Fitting a nanobody to a GxxExxY protein

We begin with a surface made of one side of a helix, a neighbouring strand and the loops around them, where lysines and glutamates lie among exposed hydrophobic side chains. It belongs to a GxxExxY protein from the Parcubacteria group, and our nanobody covers it with all three CDR loops and part of its framework. Every structure and binding effect here is inferred by computation rather than measured.

The target sequence is: MTIYTKKGEQILYEKESYVLRGLFMKIYNEIGPGIKESVYVKALIQEFKENNILFENEKNIKIIRKGEVIGKFRVDFLVYNKIIIEIKALEFLPAVSQRQLQTYLSGSVYRLGFLVNFGGNKLEIIRKINDKAKRLALL

The starting nanobody is: QVQLVESGGGLVQPGGRLRLSCAASGFTSSIDLMQWYRQSPGTERELVAAINLKRGTTDYGDSVKGRFTISRDNAKTTVYLEMNSLKPEDTATYYCSAFAPFNRYWGRGTQVTVSS

Co-folded model of the target and the binder:
Amino acid sequence: MTIYTKKGEQILYEKESYVLRGLFMKIYNEIGPGIKESVYVKALIQEFKENNILFENEKNIKIIRKGEVIGKFRVDFLVYNKIIIEIKALEFLPAVSQRQLQTYLSGSVYRLGFLVNFGGNKLEIIRKINDKAKRLALL
Amino acid sequence: QVQLVESGGGLVQPGGRLRLSCAASGFTSSIDLMQWYRQSPGTERELVAAINLKRGTTDYGDSVKGRFTISRDNAKTTVYLEMNSLKPEDTATYYCSAFAPFNRYWGRGTQVTVSS
Repeated sequence: MTIYTKKGEQILYEKESYVLRGLFMKIYNEIGPGIKESVYVKALIQEFKENNILFENEKNIKIIRKGEVIGKFRVDFLVYNKIIIEIKALEFLPAVSQRQLQTYLSGSVYRLGFLVNFGGNKLEIIRKINDKAKRLALL
Repeated sequence: QVQLVESGGGLVQPGGRLRLSCAASGFTSSIDLMQWYRQSPGTERELVAAINLKRGTTDYGDSVKGRFTISRDNAKTTVYLEMNSLKPEDTATYYCSAFAPFNRYWGRGTQVTVSS
């Protein structure tokens, strides 16, 4: 018999998220806004290597419908084999970027994604969850 | 002329062991990270193990933790994947990958089949 606290059950990948948010903040504090997106991506690659984080960059993610692969999209990172990360370097993060991340997640087997914008006056980290992926991963 | 060549794959019974090798050649920049991936038919490619070649630190995917060990030779030109307690679900093509430092390279893969 397994006993769960309601707080613990509702925090998906809490330890991994804490580490990742720390790295996003470190990069933002060190580099700041106003640089092209590829610089932040390379800085994250450096941090993932230094912190021994499993990652893939430019990962093709399959879109699955009715049990079949019907397309794919490319994300900036897949980390820990389970968390999608999209990077932007925009002065203002448009709402369509959040909808795009949600769409990517909804069409995939992944449960958690971050959209991270380094280009604004403050670091913006948007977290999205795909509840549909629960059914693909559960008993 | 950059090359990653995997070897050591084969057919093995459940509970068995295999050792995979990945030999790197032709690199002019230092390789600083090497990884093992695997892919079974009908699944997405899965990151299995990683070794930081500067620090010697390692990490593993949850599905293989405690059963697989990644290591390197003294010259840092070959990495190994020791696979113990093999299960049918470990059946896959195993790929080696390397970073030098921002360019990623892939091997051709070696087949591992775990079957009774």

Numbering runs sequentially along each chain and follows no antibody scheme. At the outset, the binder's Leu33 and Phe99 rest against target Lys49 in the helix and Phe55 in the strand, while binder Asp32 forms a salt bridge with that lysine. This design is our first lead, and each mutant is built from and compared with the current lead.

1. We start with tryptophan in place of Gln35, in CDR1, and predicted binding is far weaker. The glutamine hydrogen-bonds to the backbone of target Phe55, whereas the mutant cannot be placed reliably on the target. A bulky ring probably sacrifices that bond and crowds the strand.

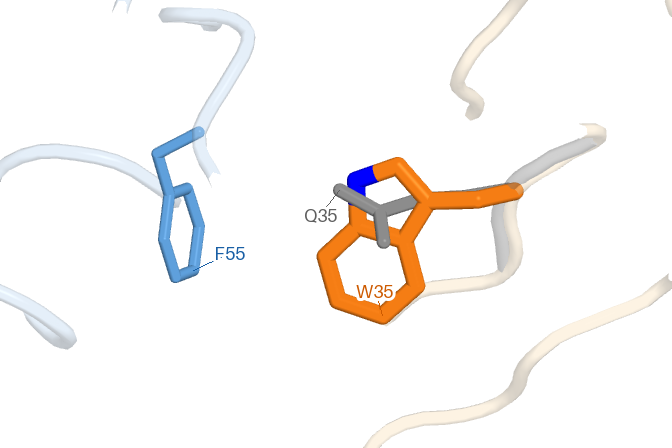
Tryptophan in place of Gln35 is laid onto the lead's pose near target Phe55, with the old side chain gray, the new one orange and the target blue. Here and below, any dashes link polar atoms that lie close in one sampled model; the discussion ignores those that don't recur across predictions.

2. Tyrosine in place of Arg104, in CDR3, is predicted to be very damaging. The arginine makes a hydrogen bond to target Asn57, and with tyrosine no dependable complex emerges. A rigid ring may fit poorly where a flexible side chain can adapt.

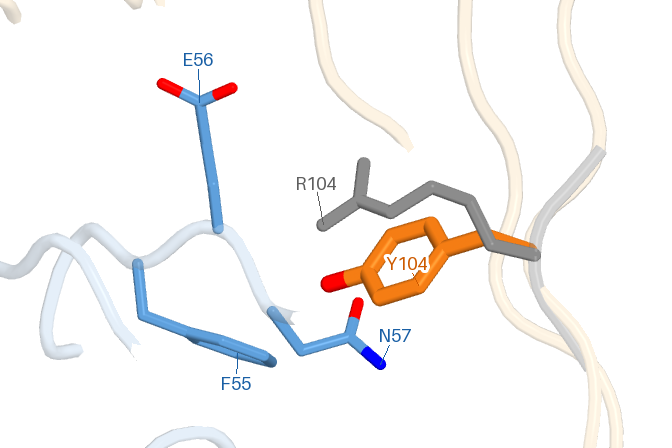
Tyrosine in place of Arg104 is overlaid on the lead beside target Phe55, Glu56 and Asn57.

3. This mutant has glycine in place of Ser29 in CDR1, with leucine, lysine and alanine in place of Asn52, Arg55 and Thr58 in CDR2. It is predicted to bind much worse. In the lead, Ser29 has no steady contact, binder Asn52 bonds to the backbone of target Lys49, Arg55 pairs with target Glu50, and the Thr58 backbone bonds to the target's own Asn52. The new pose is uncertain, and we cannot blame any single replacement.

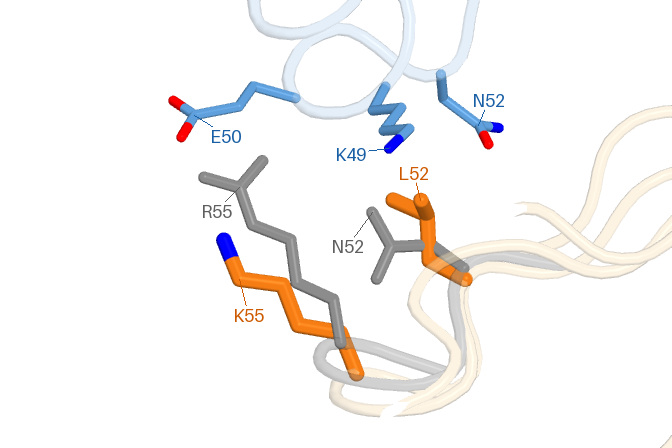
Leucine and lysine in place of binder Asn52 and Arg55 are overlaid on the lead near target Lys49, Glu50 and Asn52.

4. With valine in place of Leu33, in CDR1, predicted binding is much weaker. Leucine reaches both Lys49 and Phe55 of the target. The mutant finds no convincing pose, perhaps because valine is too short to fill that space.

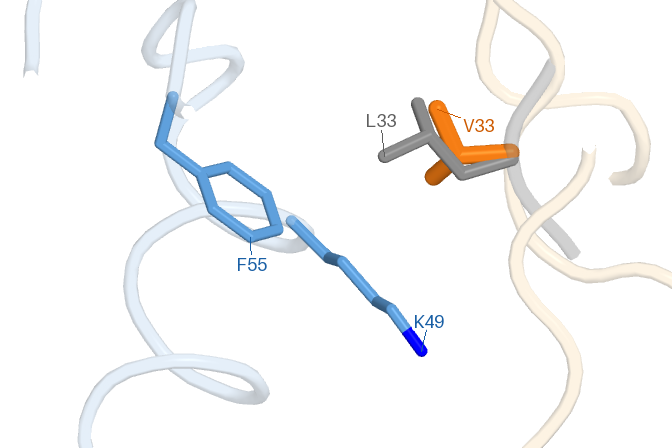
Valine in place of Leu33 is shown on the lead's pose with target Lys49 and Phe55.

5. With tyrosine in place of Leu33, predicted binding is stronger, and this becomes the current lead. The target partners remain Lys49 and Phe55, so the contacts alone do not explain the gain. The ring may offer a broader face to the lysine's hydrocarbon stem and the phenylalanine.

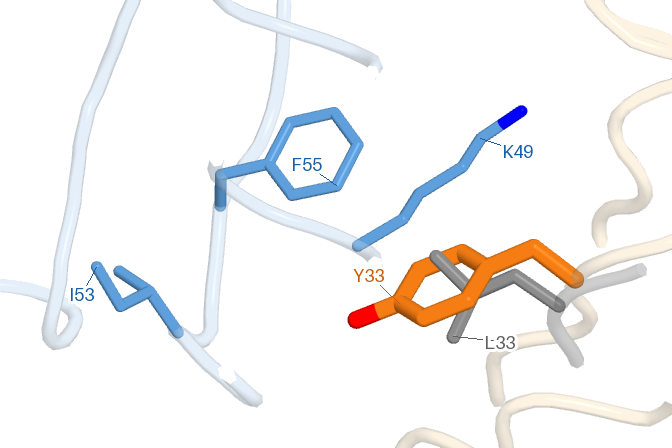
Tyrosine in place of Leu33 appears with target Lys49, Ile53 and Phe55.

6. Asparagine in place of Tyr33 is predicted to diminish binding sharply. Tyrosine's packing against target Lys49 and Phe55 gives way to an unreliable pose. Together with valine, this suggests that the position needs a sizeable nonpolar surface.

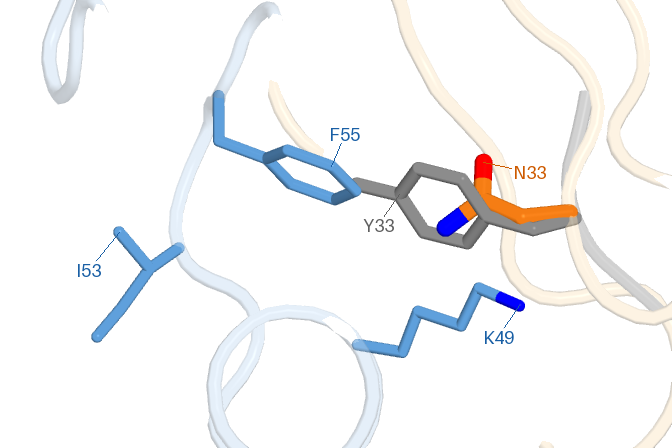
Asparagine in place of Tyr33 is overlaid on the lead near target Lys49, Ile53 and Phe55.

7. Now take lysine in place of Arg55, with isoleucine, tryptophan and histidine in place of Phe99, Phe102 and Arg104 in CDR3. The mutant is predicted to bind far worse. In the lead, Arg55 only grazes target Glu50, but Phe99 lies against target Lys49 and Phe55, Phe102 covers the helix, and Arg104 bonds to target Asn57. No trustworthy complex results, and the individual effects cannot be separated.

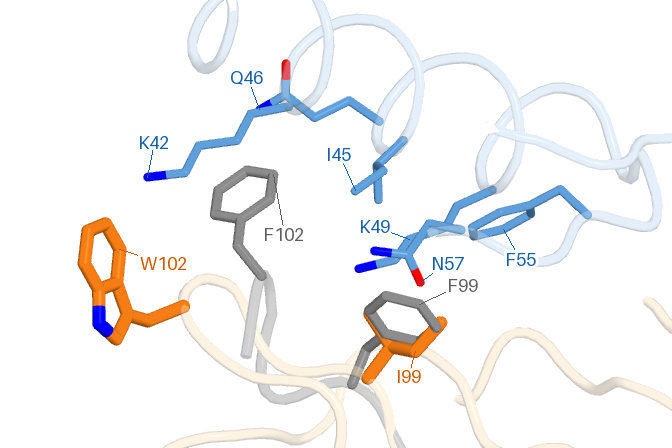
Tryptophan and isoleucine in place of Phe102 and Phe99 are overlaid on the lead near target Lys42, Ile45, Gln46, Lys49 and Phe55.

8. Glutamine in place of Arg104 is predicted to be advantageous, and it joins Tyr33 in the current lead. Arginine's hydrogen bond to target Asn57 dwindles to a glancing contact, so that bond appears dispensable. The contacts do not account for the gain, though glutamine may help by shedding positive charge near a lysine-rich surface without adding tyrosine's bulk.

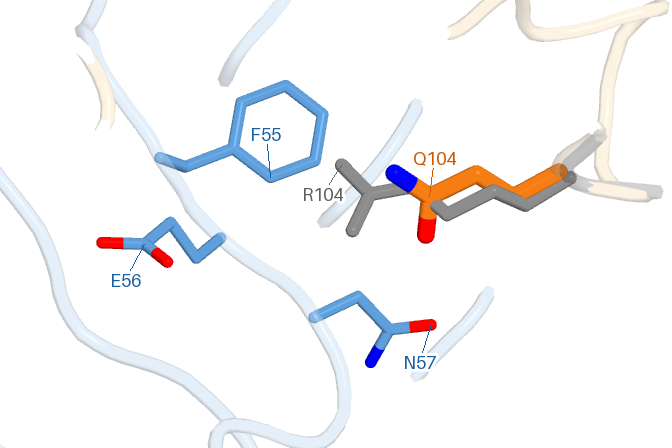
Glutamine in place of Arg104 is shown beside target Phe55, Glu56 and Asn57.

9. Histidine, arginine, glycine and tyrosine in place of the binder's Tyr33, Asn52, Asp59 and Phe99, respectively, are predicted to be severely damaging. In the lead, Tyr33 and Phe99 share target Lys49 and Phe55, binder Asn52 bonds to that lysine's backbone, and Asp59 in CDR2 brushes target Asn52 and Leu54. Disturbing so much of the centre may explain why the mutant has no settled pose.

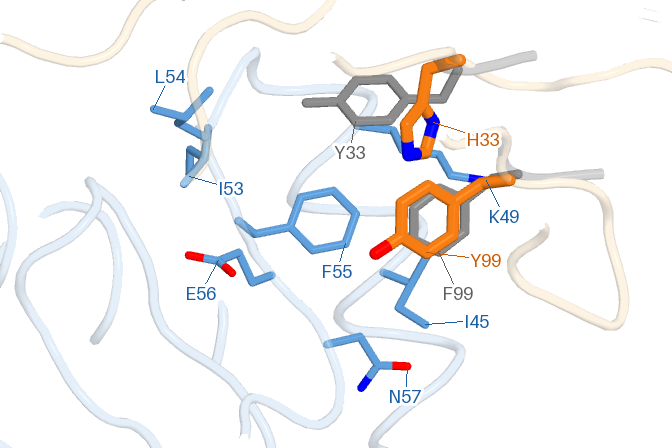
Tyrosine and histidine in place of Phe99 and Tyr33 are overlaid on the lead near target Ile45, Lys49, Phe55 and Asn57.

10. Isoleucine in place of Phe102 makes predicted binding far weaker. The ring spans Lys42, Ile45 and Gln46 on the target helix, while isoleucine keeps only Lys42, and that lost coverage is the likely cause. Elsewhere, target Asn52 loses its hydrogen bond to the backbone of binder Thr58 and gains one to Thr57.

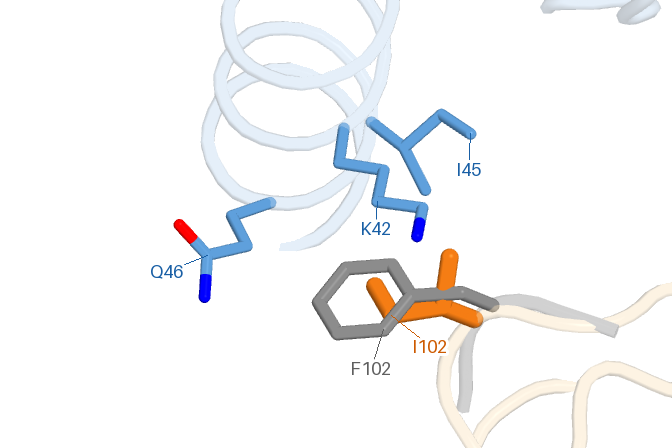
Isoleucine in place of Phe102 appears with target Lys42, Ile45 and Gln46.

11. The mutant with glutamine in place of binder Asn52 is predicted to bind much worse. Asparagine hydrogen-bonds to the backbone of target Lys49, and glutamine leaves the binder's placement in doubt. Both carry an amide, so the extra carbon probably spoils the geometry.

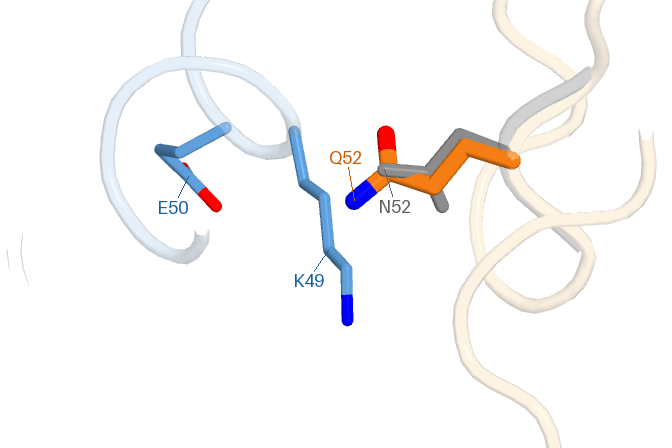
Glutamine in place of binder Asn52 is shown on the lead's pose near target Lys49 and Glu50.

12. Aspartate in place of Arg55 is predicted to diminish binding greatly. The arginine only skims target Glu50 in this lead, yet the mutant yields no reliable complex. Repulsion between the new carboxylate and that glutamate is a plausible reason.

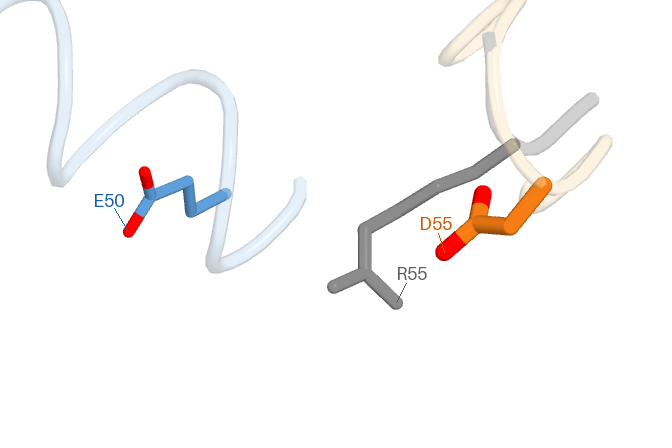
Aspartate in place of Arg55 is shown with target Glu50.

13. Tryptophan in place of Phe99 is predicted to boost binding, and we carry it forward. The larger ring keeps target Lys49 and Phe55 and adds Ile45 and Asn57, which suggests a fuller bridge from helix to strand. A close approach of like charges, binder Arg45 and target Lys59, also disappears.

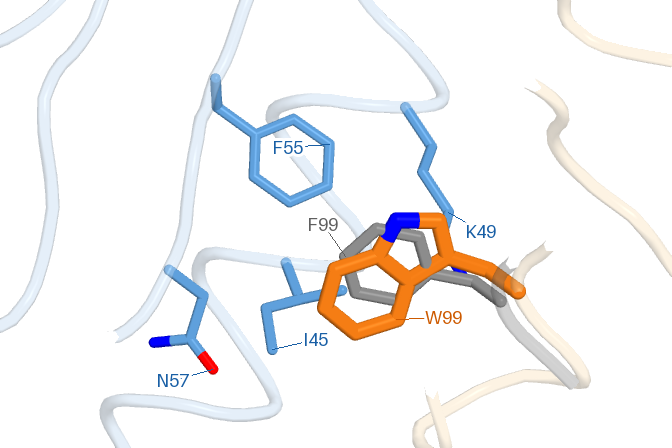
Tryptophan in place of Phe99 appears among target Ile45, Lys49, Phe55 and Asn57.

14. With threonine in place of Phe102, predicted binding is weaker. Like isoleucine, threonine retains target Lys42 but gives up Ile45 and Gln46. Neither branched side chain seems able to match the ring's reach along the helix.

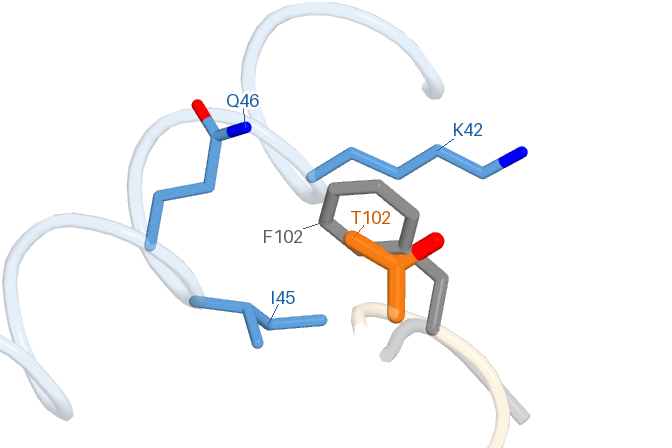
Threonine in place of Phe102 is shown with target Lys42, Ile45 and Gln46.

15. Next come alanine, glutamate and two isoleucines in place of Asp32, Asp59, Pro101 and Phe102, a set predicted to be highly damaging. In the lead, Asp32 and the Pro101 backbone both hold target Lys49, Asp59 leans on target Leu54, and Phe102 covers the helix. The new pose is unreliable. Alanine cannot form the salt bridge, and Ile102 is already suspect from mutant 10, but their shares are unknown.

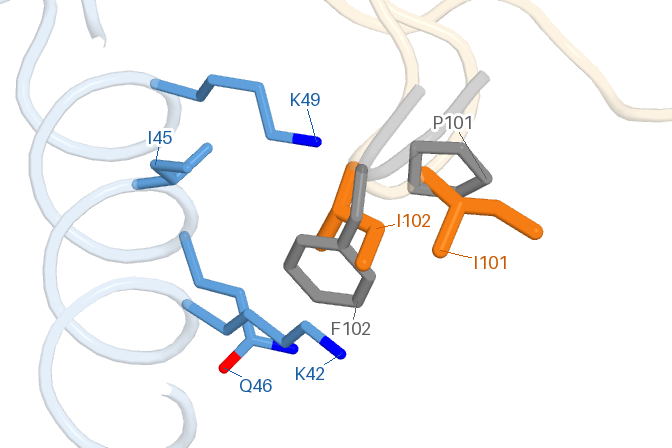
Isoleucines in place of Phe102 and Pro101 appear with target Lys42, Ile45, Gln46 and Lys49.

16. Glutamate, phenylalanine, glutamine and phenylalanine in place of Asp32, Gln35, Thr58 and Trp99 leave predicted binding far weaker. Thr58 hardly meets target Asn52 here, but the other replacements lengthen the partner of target Lys49, remove the amide that bonds to target Phe55, and undo the broader tryptophan packing. With no convincing complex to inspect, any of these could contribute.

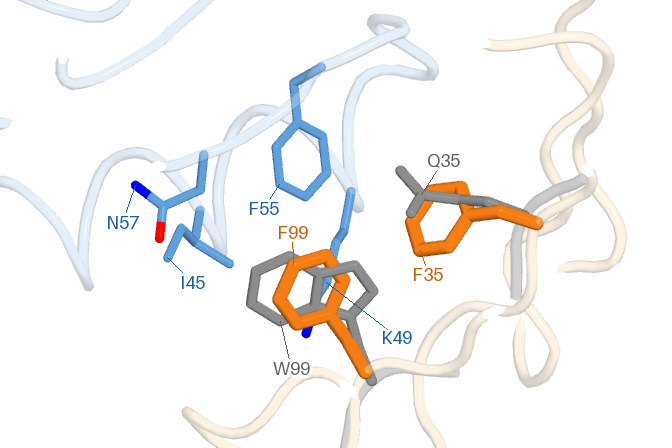
Phenylalanines in place of Trp99 and Gln35 are overlaid on the lead near target Ile45, Lys49, Phe55 and Asn57.

17. Next come leucine, methionine, serine and glycine in place of Tyr33, Leu53, Asp59 and Pro101. This mutant is predicted to bind better, and all four enter the current lead. Like their predecessors, Leu33 rests on target Lys49 and Phe55, Ser59 meets target Leu54, the Gly101 backbone bonds to target Lys49, and Met53 in CDR2 has no steady contact. These unchanged contacts leave the gain unexplained, and we cannot conclude that leucine itself now beats tyrosine.

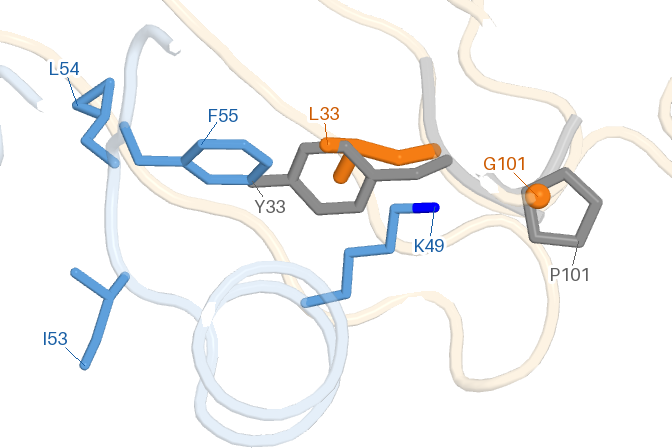
Leucine and glycine in place of Tyr33 and Pro101 appear with target Lys49, Ile53, Leu54 and Phe55.

18. Asparagine in place of Thr58 is predicted to be tolerated, with binding about unchanged, so the lead keeps threonine. Both residues bond to target Asn52 through their backbone, which may be why this exchange matters little.

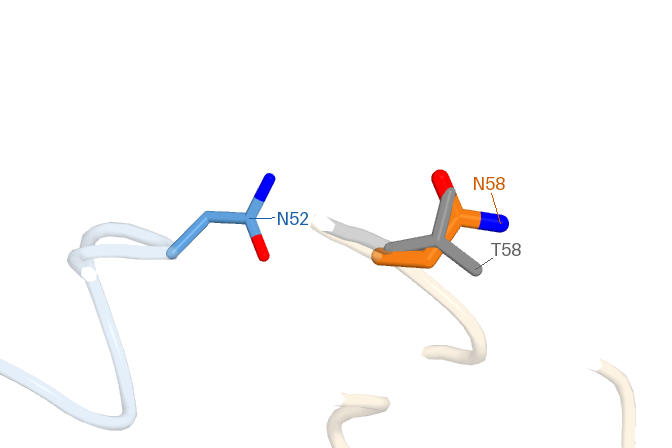
Asparagine in place of Thr58 is shown beside target Asn52.

The best design overall is mutant 17, which has a confidently modelled interface and is predicted to bind far better than the starting nanobody. It differs from the start by Met53, Ser59, Trp99, Gly101 and Gln104, with position 33 back at leucine.

Its sequence is: QVQLVESGGGLVQPGGRLRLSCAASGFTSSIDLMQWYRQSPGTERELVAAINMKRGTTSYGDSVKGRFTISRDNAKTTVYLEMNSLKPEDTATYYCSAWAGFNQYWGRGTQVTVSS

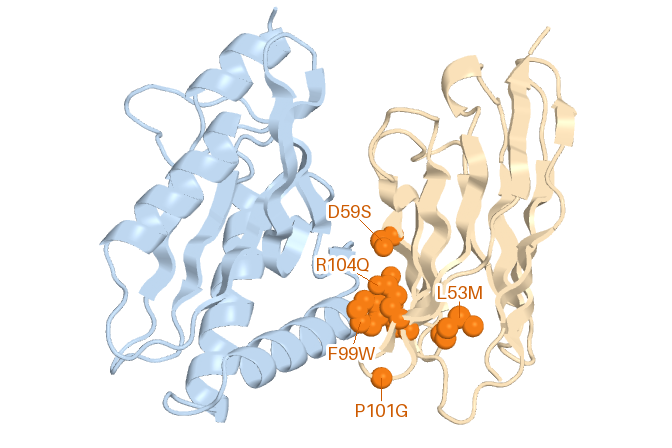
The whole final complex shows the target in pale blue, the binder in pale orange and the side chains that differ from the start as orange spheres.

So what does this target want? The predictions favor a nonpolar core around its Lys49 and Phe55, supplied by tryptophan at binder position 99 and leucine or tyrosine at 33, with Phe102 lying along the helix. Around that core, they favor keeping the binder's Gln35 and Asn52 for hydrogen bonds to the target backbone, and Arg55 opposite target Glu50. Binder Asp32 complements target Lys49, although it is never tested alone. At binder position 104, glutamine is preferred to arginine.

On the binder, the predictions argue against short side chains at 33 or 102, tryptophan at 35, tyrosine at 104, a longer amide at 52 and a negative charge at 55.